The target is dynein light chain roadblock, a small subunit of the dynein motor complex in bilaterian animals. The site lies where its first helix meets a beta sheet, forming a hydrophobic surface with charged residues around the rim.

Target sequence: MAEVEDTLKRIQSINGVIGTIVVNAEGIPIRSTLDNSTSVQYAGLLHQLTMKARGTVRDIDPQNDLSFLRIRSKKHEIMVSTDKEYLLIVIQNPAG

The starting design is an 87-residue minibinder that lays its fourth helix along this surface, with its second helix alongside.

Starting sequence: MSVEEFRDYLRRELGYPEEDIDHLAQVLADIRDAPDFSDDEKREWRERLIRRAAEGPDAAFTVAAQFHLTHLRRILERERRERRRRR

All structures and binding effects here are computed, so however believable they look, none is a measurement. Each variant is built on the working design, the best so far, and compared with it. Edits are always to the binder.

What does F61→S/A65→V do on the fourth helix?

Result: The variant is more likely to bind, by the model, and becomes the working design. Binder A65 touches only target M79, while the branched valine also reaches I14 and V90. Serine gives up most of the phenylalanine's contact with target I14 and N15. Better filling at 65 plausibly outweighs that loss, though the edits are not tested separately.

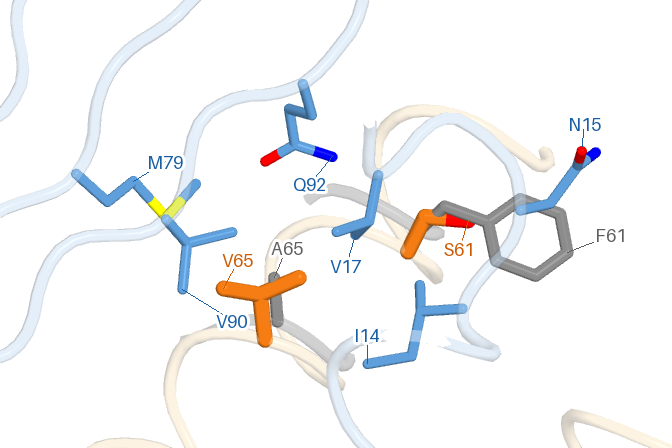
A65→V and F61→S near target I14, N15, M79 and V90, with old side chains in gray, new ones in orange and target residues in blue. Here and below, any dashes link polar atoms that lie close in one sampled model; some don't hold up in repeat predictions, and the text doesn't count them.

How does S2→T/D58→S fare?

Result: Predicted binding is about the same, and the working design stays. Binder position 2, in a loop, has no lasting contact with either side chain. Position 58 trades contact with target A95 for a hydrogen bond to the backbone of P94, apparently an even exchange.

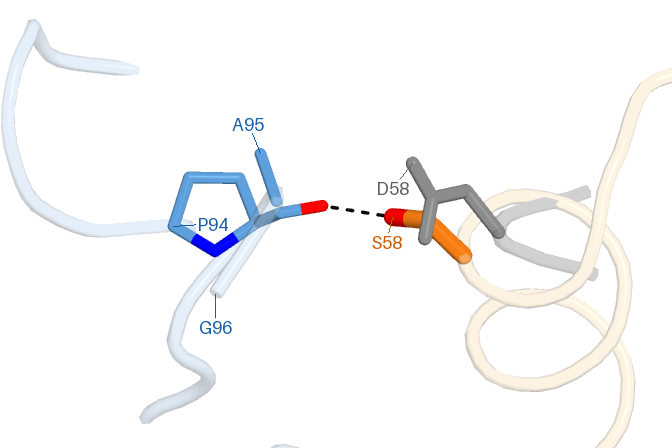
D58→S beside target P94, A95 and G96.

What comes of E19→D/H23→D/P35→R/H68→Y?

Result: The calculation favors this variant, and all four edits carry forward. Binder H68 rests against target R10 and I11, and the larger tyrosine ring extends that contact to T7 and I14. Position 23 lets go of target I14, while D19 and R35 form no stable contacts. Tyrosine's broader coverage of the target helix is the likeliest contributor, although it is not isolated.

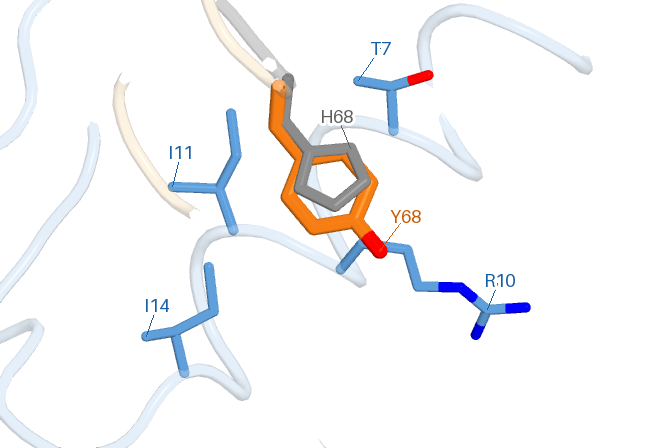
H68→Y with target T7, R10, I11 and I14.

Does S61→M/Y68→F change the picture?

Result: The model sees little difference, so the pair is not adopted. Methionine reaches target I14 and M79, while the new phenylalanine keeps R10 and I11 but loses T7 and I14. The binder also shifts, bringing its D23 against target I14 and N15. Gains and losses seem to cancel.

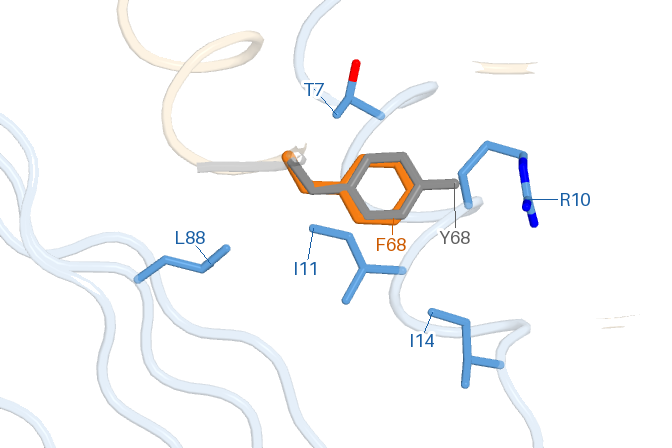
Y68→F near target T7, R10, I11 and I14, with the old binder overlaid on the new pose.

What happens with D23→E/L76→D/R78→V/E79→D?

Result: These edits are expected to hurt badly and are dropped. Binder L76 lies against target D83, Y86 and L88; aspartate gives up that packing and puts a negative charge beside D83. The binder also loses R78's salt bridge to target E3 and E79's hydrogen bond to the backbone of target M1. New hydrogen bonds from binder E23 to target N15 apparently cannot compensate.

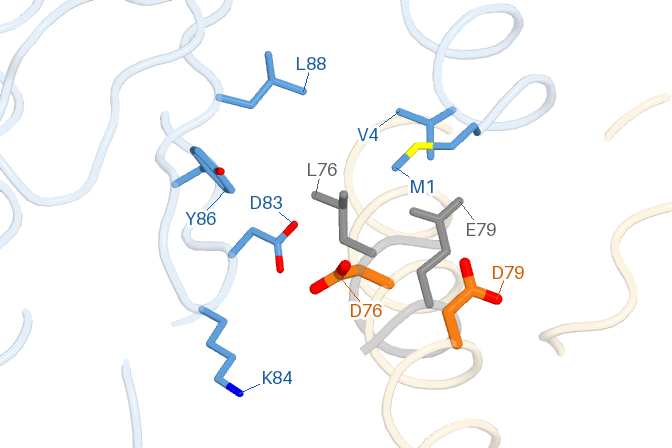
L76→D and E79→D near target M1, D83, Y86 and L88.

How does the site respond to L69→R/R78→Y?

Result: The variant is disfavored by the calculation and set aside. Binder L69 sits among mostly hydrophobic target residues, including I11, F68, L88 and V90. Arginine instead hydrogen-bonds to target S81 and T82 and pairs with D83, and the binder shifts. Tyrosine at 78 loses the bridge to target E3. Either that loss or the awkward fit of a long, charged side chain at 69 could be responsible.

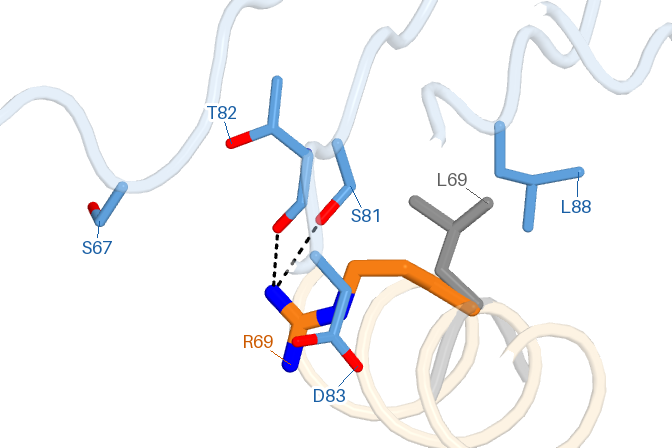
L69→R with target S81, T82, D83 and L88, the old binder overlaid on the new pose.

What about V65→I/E77→F?

Result: By the model, this variant is less likely to bind, and it is not kept. Isoleucine adds contacts with target V17 and Q92, but binder A64 loses target I14, and binder Q66 and L69 lose target M79. The extra bulk may prop its neighbors off the surface. Phenylalanine at 77 removes a like charge near target D83 but finds no partner.

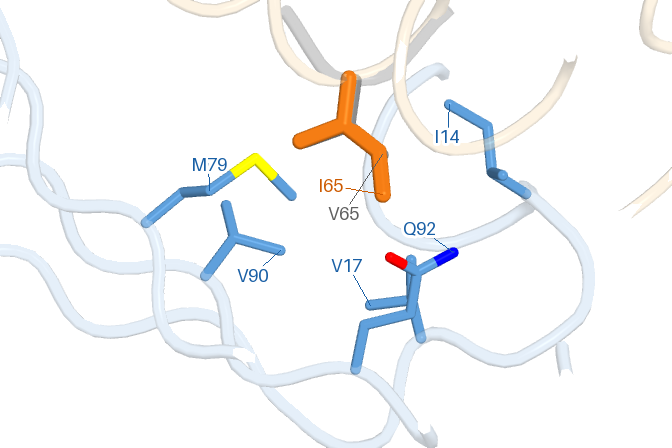
V65→I among target I14, V17, M79, V90 and Q92.

Where does S61→M/Q66→K/H71→L lead?

Result: The calculation is essentially indifferent, and the working design stands. Methionine gains contact with target I14 as binder A64 loses it. Lysine at 66 keeps target M79 and adds F68, while position 71 only grazes target T7 before and after. The added packing brings no evident benefit here.

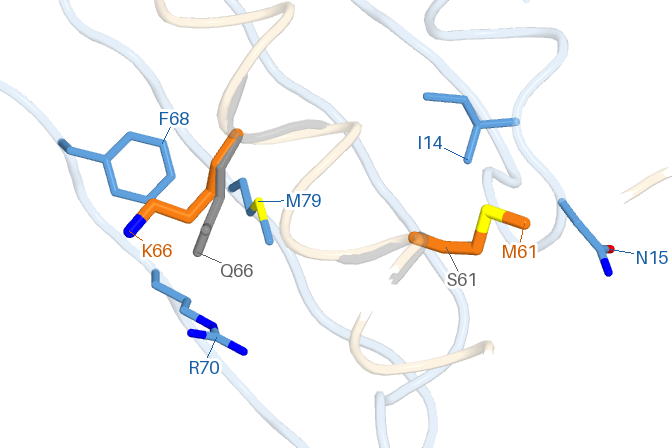
Q66→K and S61→M near target I14, F68 and M79.

What is the effect of D23→R/V65→A/R74→K/I75→V?

Result: The variant is far less likely to bind, by the model, and is discarded. Alanine at 65 retains target M79 but no longer reaches I14 or V90, and binder T62 and Q66 come away from M79. The other edits alter little: 23 stays marginal, 74 stays clear of the target, and 75 still touches target E3. Underfilling at 65 is the most plausible cause.

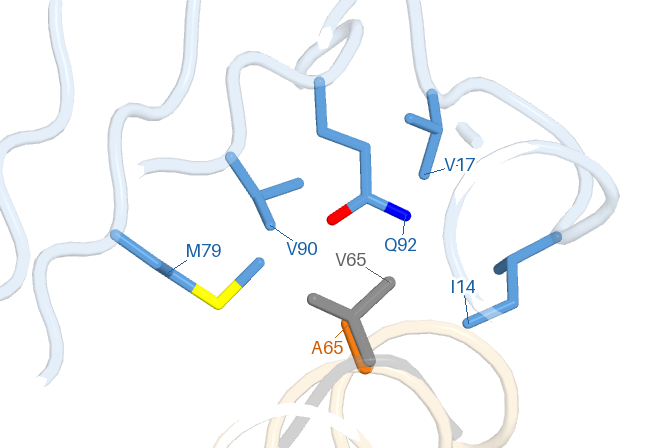
V65→A with target I14, M79 and V90.

How does D23→F/D30→L/Q66→R/E77→L compare?

Result: The calculation strongly disfavors it, so nothing carries forward. On the second helix, leucine at 30 removes a salt bridge to target R10, and binder Q26 loses R10 too. In a shifted pose, position 66 moves from target M79 to F68, while F23 meets target I14 and L77 meets target E85. Releasing R10 may cost more than these new contacts return.

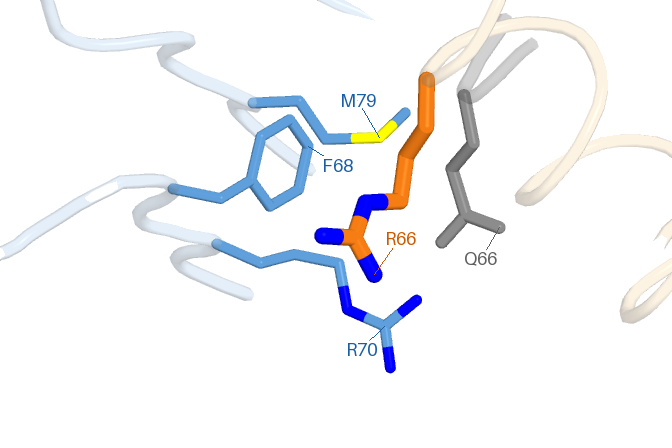
Q66→R near target F68, R70 and M79.

What follows from L76→A/R78→K/R80→H?

Result: This set is expected to hurt a great deal and is left behind. Alanine at 76 keeps target Y86 but falls short of D83 and L88. Lysine at 78, although still positive, does not hold the bridge to target E3. Histidine at 80 offers a hydrogen bond to target E85 in place of salt bridges to both D83 and E85. Reach seems to matter here as well as charge.

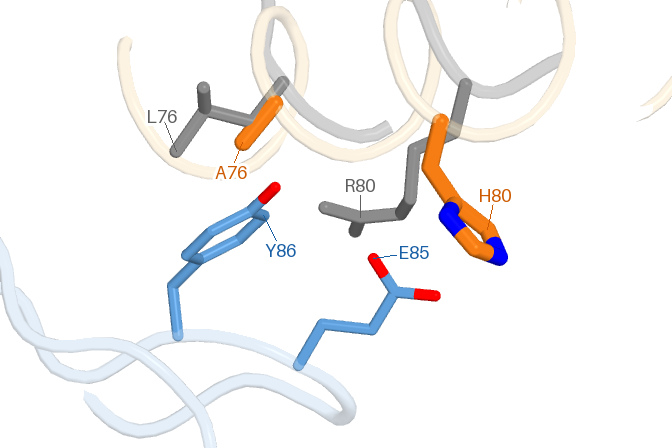
R80→H and L76→A beside target E85 and Y86, with the old binder overlaid on the new pose.

What does E79→W/R80→N do?

Result: Binding becomes much less likely, by the model, and the working design is unchanged. Tryptophan leans on target M1 but loses glutamate's hydrogen bond to its backbone. Short, neutral asparagine hydrogen-bonds to target E85 without replacing either of arginine's salt bridges. This again suggests that the target's acidic loop prefers a positive partner.

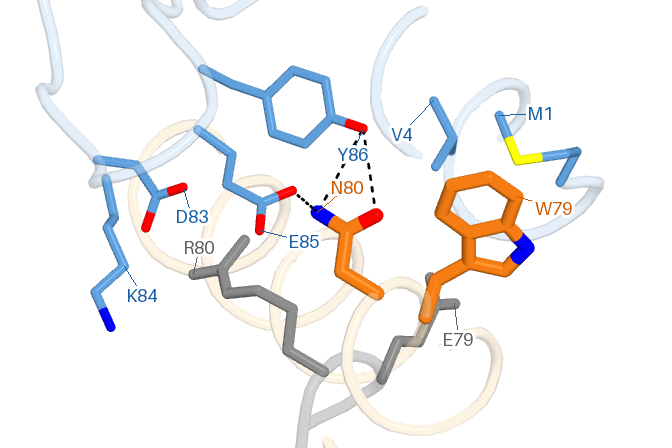
R80→N and E79→W near target M1, D83 and E85.

How does Q26→W/V65→Q/Y68→E turn out?

Result: It is disfavored by the calculation and not retained. Position 26 touches target R10 either way. Glutamine at 65 gains a hydrogen bond to target Q92 but loses V90, and glutamate at 68 gives up target T7 and I14. Both put polar groups against a largely hydrophobic surface, where the cost of shedding water is probably not repaid.

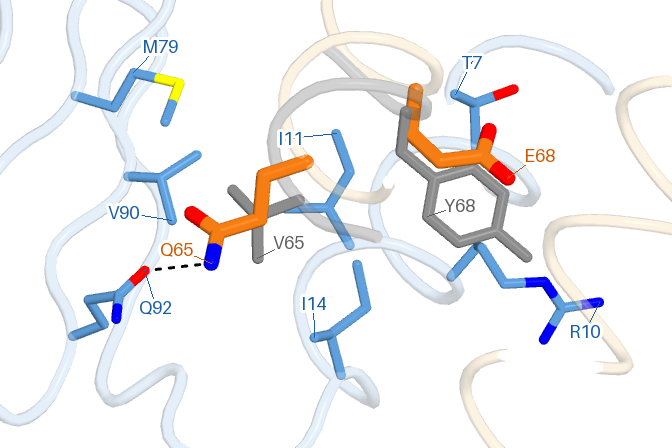
V65→Q and Y68→E with target T7, R10, I14, V90 and Q92.

What is the outcome of Y68→M/R78→Y/R80→E?

Result: The edits are expected to hurt severely and are dropped. Methionine at 68 covers only target R10 and I11, and tyrosine at 78 forfeits the bridge to target E3. Glutamate reverses the charge at 80, replacing two salt bridges with a likely repulsion from target E85. All three changes could contribute.

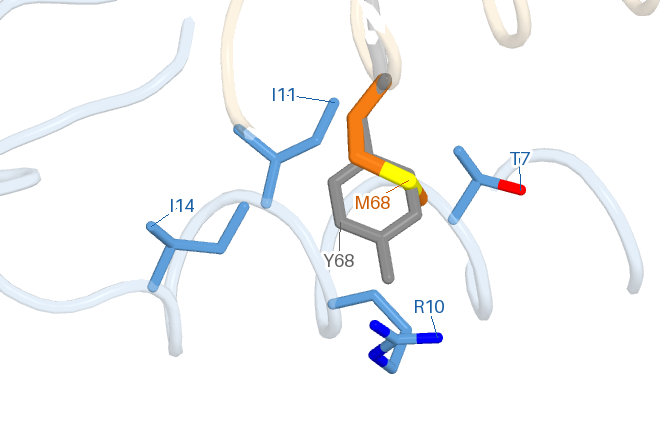
Y68→M beside target T7, R10, I11 and I14.

Does Q26→R/S61→M/H71→L make a difference?

Result: The variant is about as likely to bind as before, by the model, and is not adopted. Arginine at 26 still lies against target R10 despite their like charges. Methionine again picks up target I14 while binder A64 releases it, and leucine at 71 merely brushes target T7. Overall, the packing changes little.

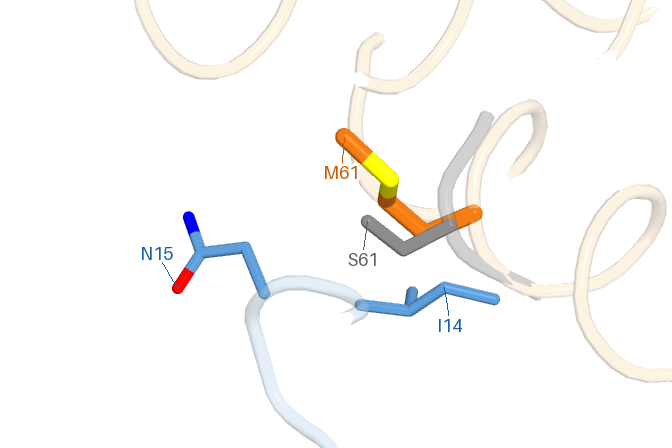
S61→M next to target I14 and N15.

What happens with D23→K/Y68→F/L72→Y/E79→D?

Result: The calculation heavily disfavors the combination, and it is set aside. Positions 68 and 72 keep their partners, the latter target V4, T7, L8 and L88, and K23 gains a hydrogen bond to target N15. However, the shorter D79 loses the hydrogen bond to target M1, binder L69 loses target I11, and binder L76 loses target L88. Tyrosine may crowd position 72, but the contacts only partly explain so large a drop.

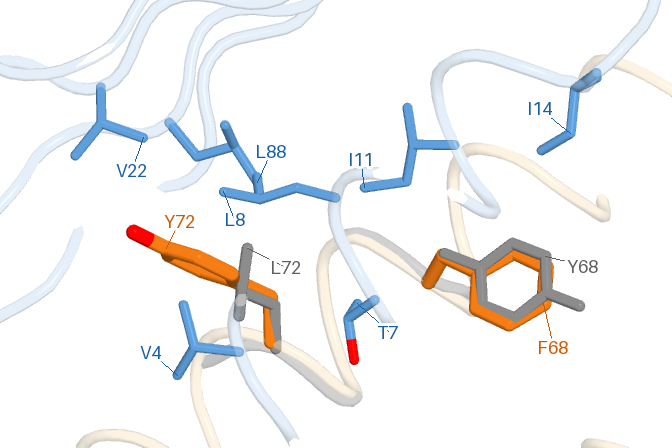
L72→Y and Y68→F among target V4, T7, L8, I11 and L88.

How does S61→M/Q66→K/L69→A fare?

Result: These edits are expected to help, and all three enter the working design. Alanine at 69 keeps only target L88 from leucine's broad set of contacts, and the binder settles into a new pose. Its M61 lies against target I14 and M79, its K66 against target F68, and its D23 hydrogen-bonds to the backbone of target N15. Since S61→M/Q66→K makes little difference alongside H71→L, the smaller residue at 69 may be what permits a better seating, though it is never tested alone.

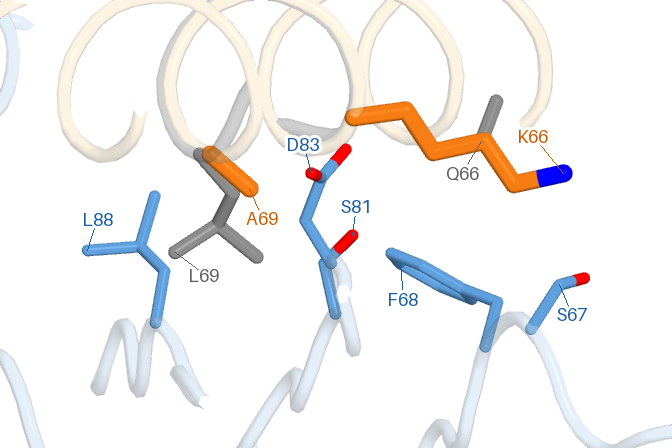
L69→A and Q66→K near target F68, S81 and L88, with the old binder overlaid on the new pose.

This last variant is the best overall and is far more likely to bind than the start, by the model. Its net edits are E19→D/H23→D/P35→R/F61→M/A65→V/Q66→K/H68→Y/L69→A.

Final sequence: MSVEEFRDYLRRELGYPEDDIDDLAQVLADIRDARDFSDDEKREWRERLIRRAAEGPDAAMTVAVKFYATHLRRILERERRERRRRR

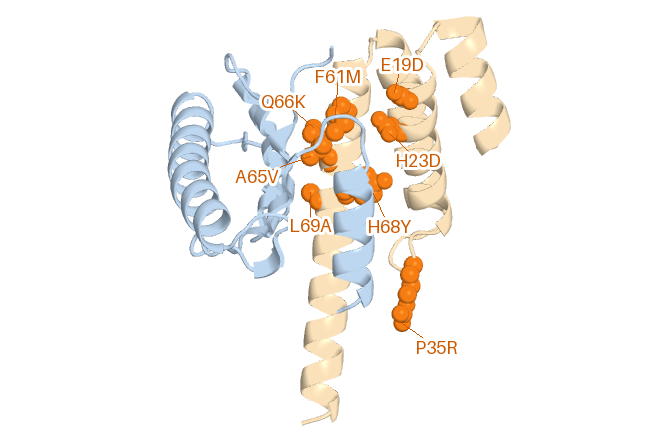
The final complex, with the target in pale blue, the binder in pale orange and side chains that differ from the start as orange spheres.

Against this target, the predictions favor a helix with a carefully sized hydrophobic face. Because edits always come in groups, each positional preference is an inference. Valine suits binder position 65, over the target's sheet, where smaller, larger and polar alternatives all appear in disfavored variants. An aromatic ring suits 68, along target T7, R10 and I11, and leucines suit 72 and 76, near target V4, Y86 and L88. Alanine at 69 is favored in company with M61 and K66, so more contact at one position is not always better.

Around that face, the predictions favor charged side chains that reach their partners: binder R78 to target E3, binder R80 to the acidic loop at target E85, binder E79 to the backbone of target M1, and binder D30 to target R10. They argue against shortening or neutralizing these residues, placing acids at 76 or 80, putting bulkier side chains at 69 or 72, and trading hydrophobic packing at 65 and 68 for polar contacts.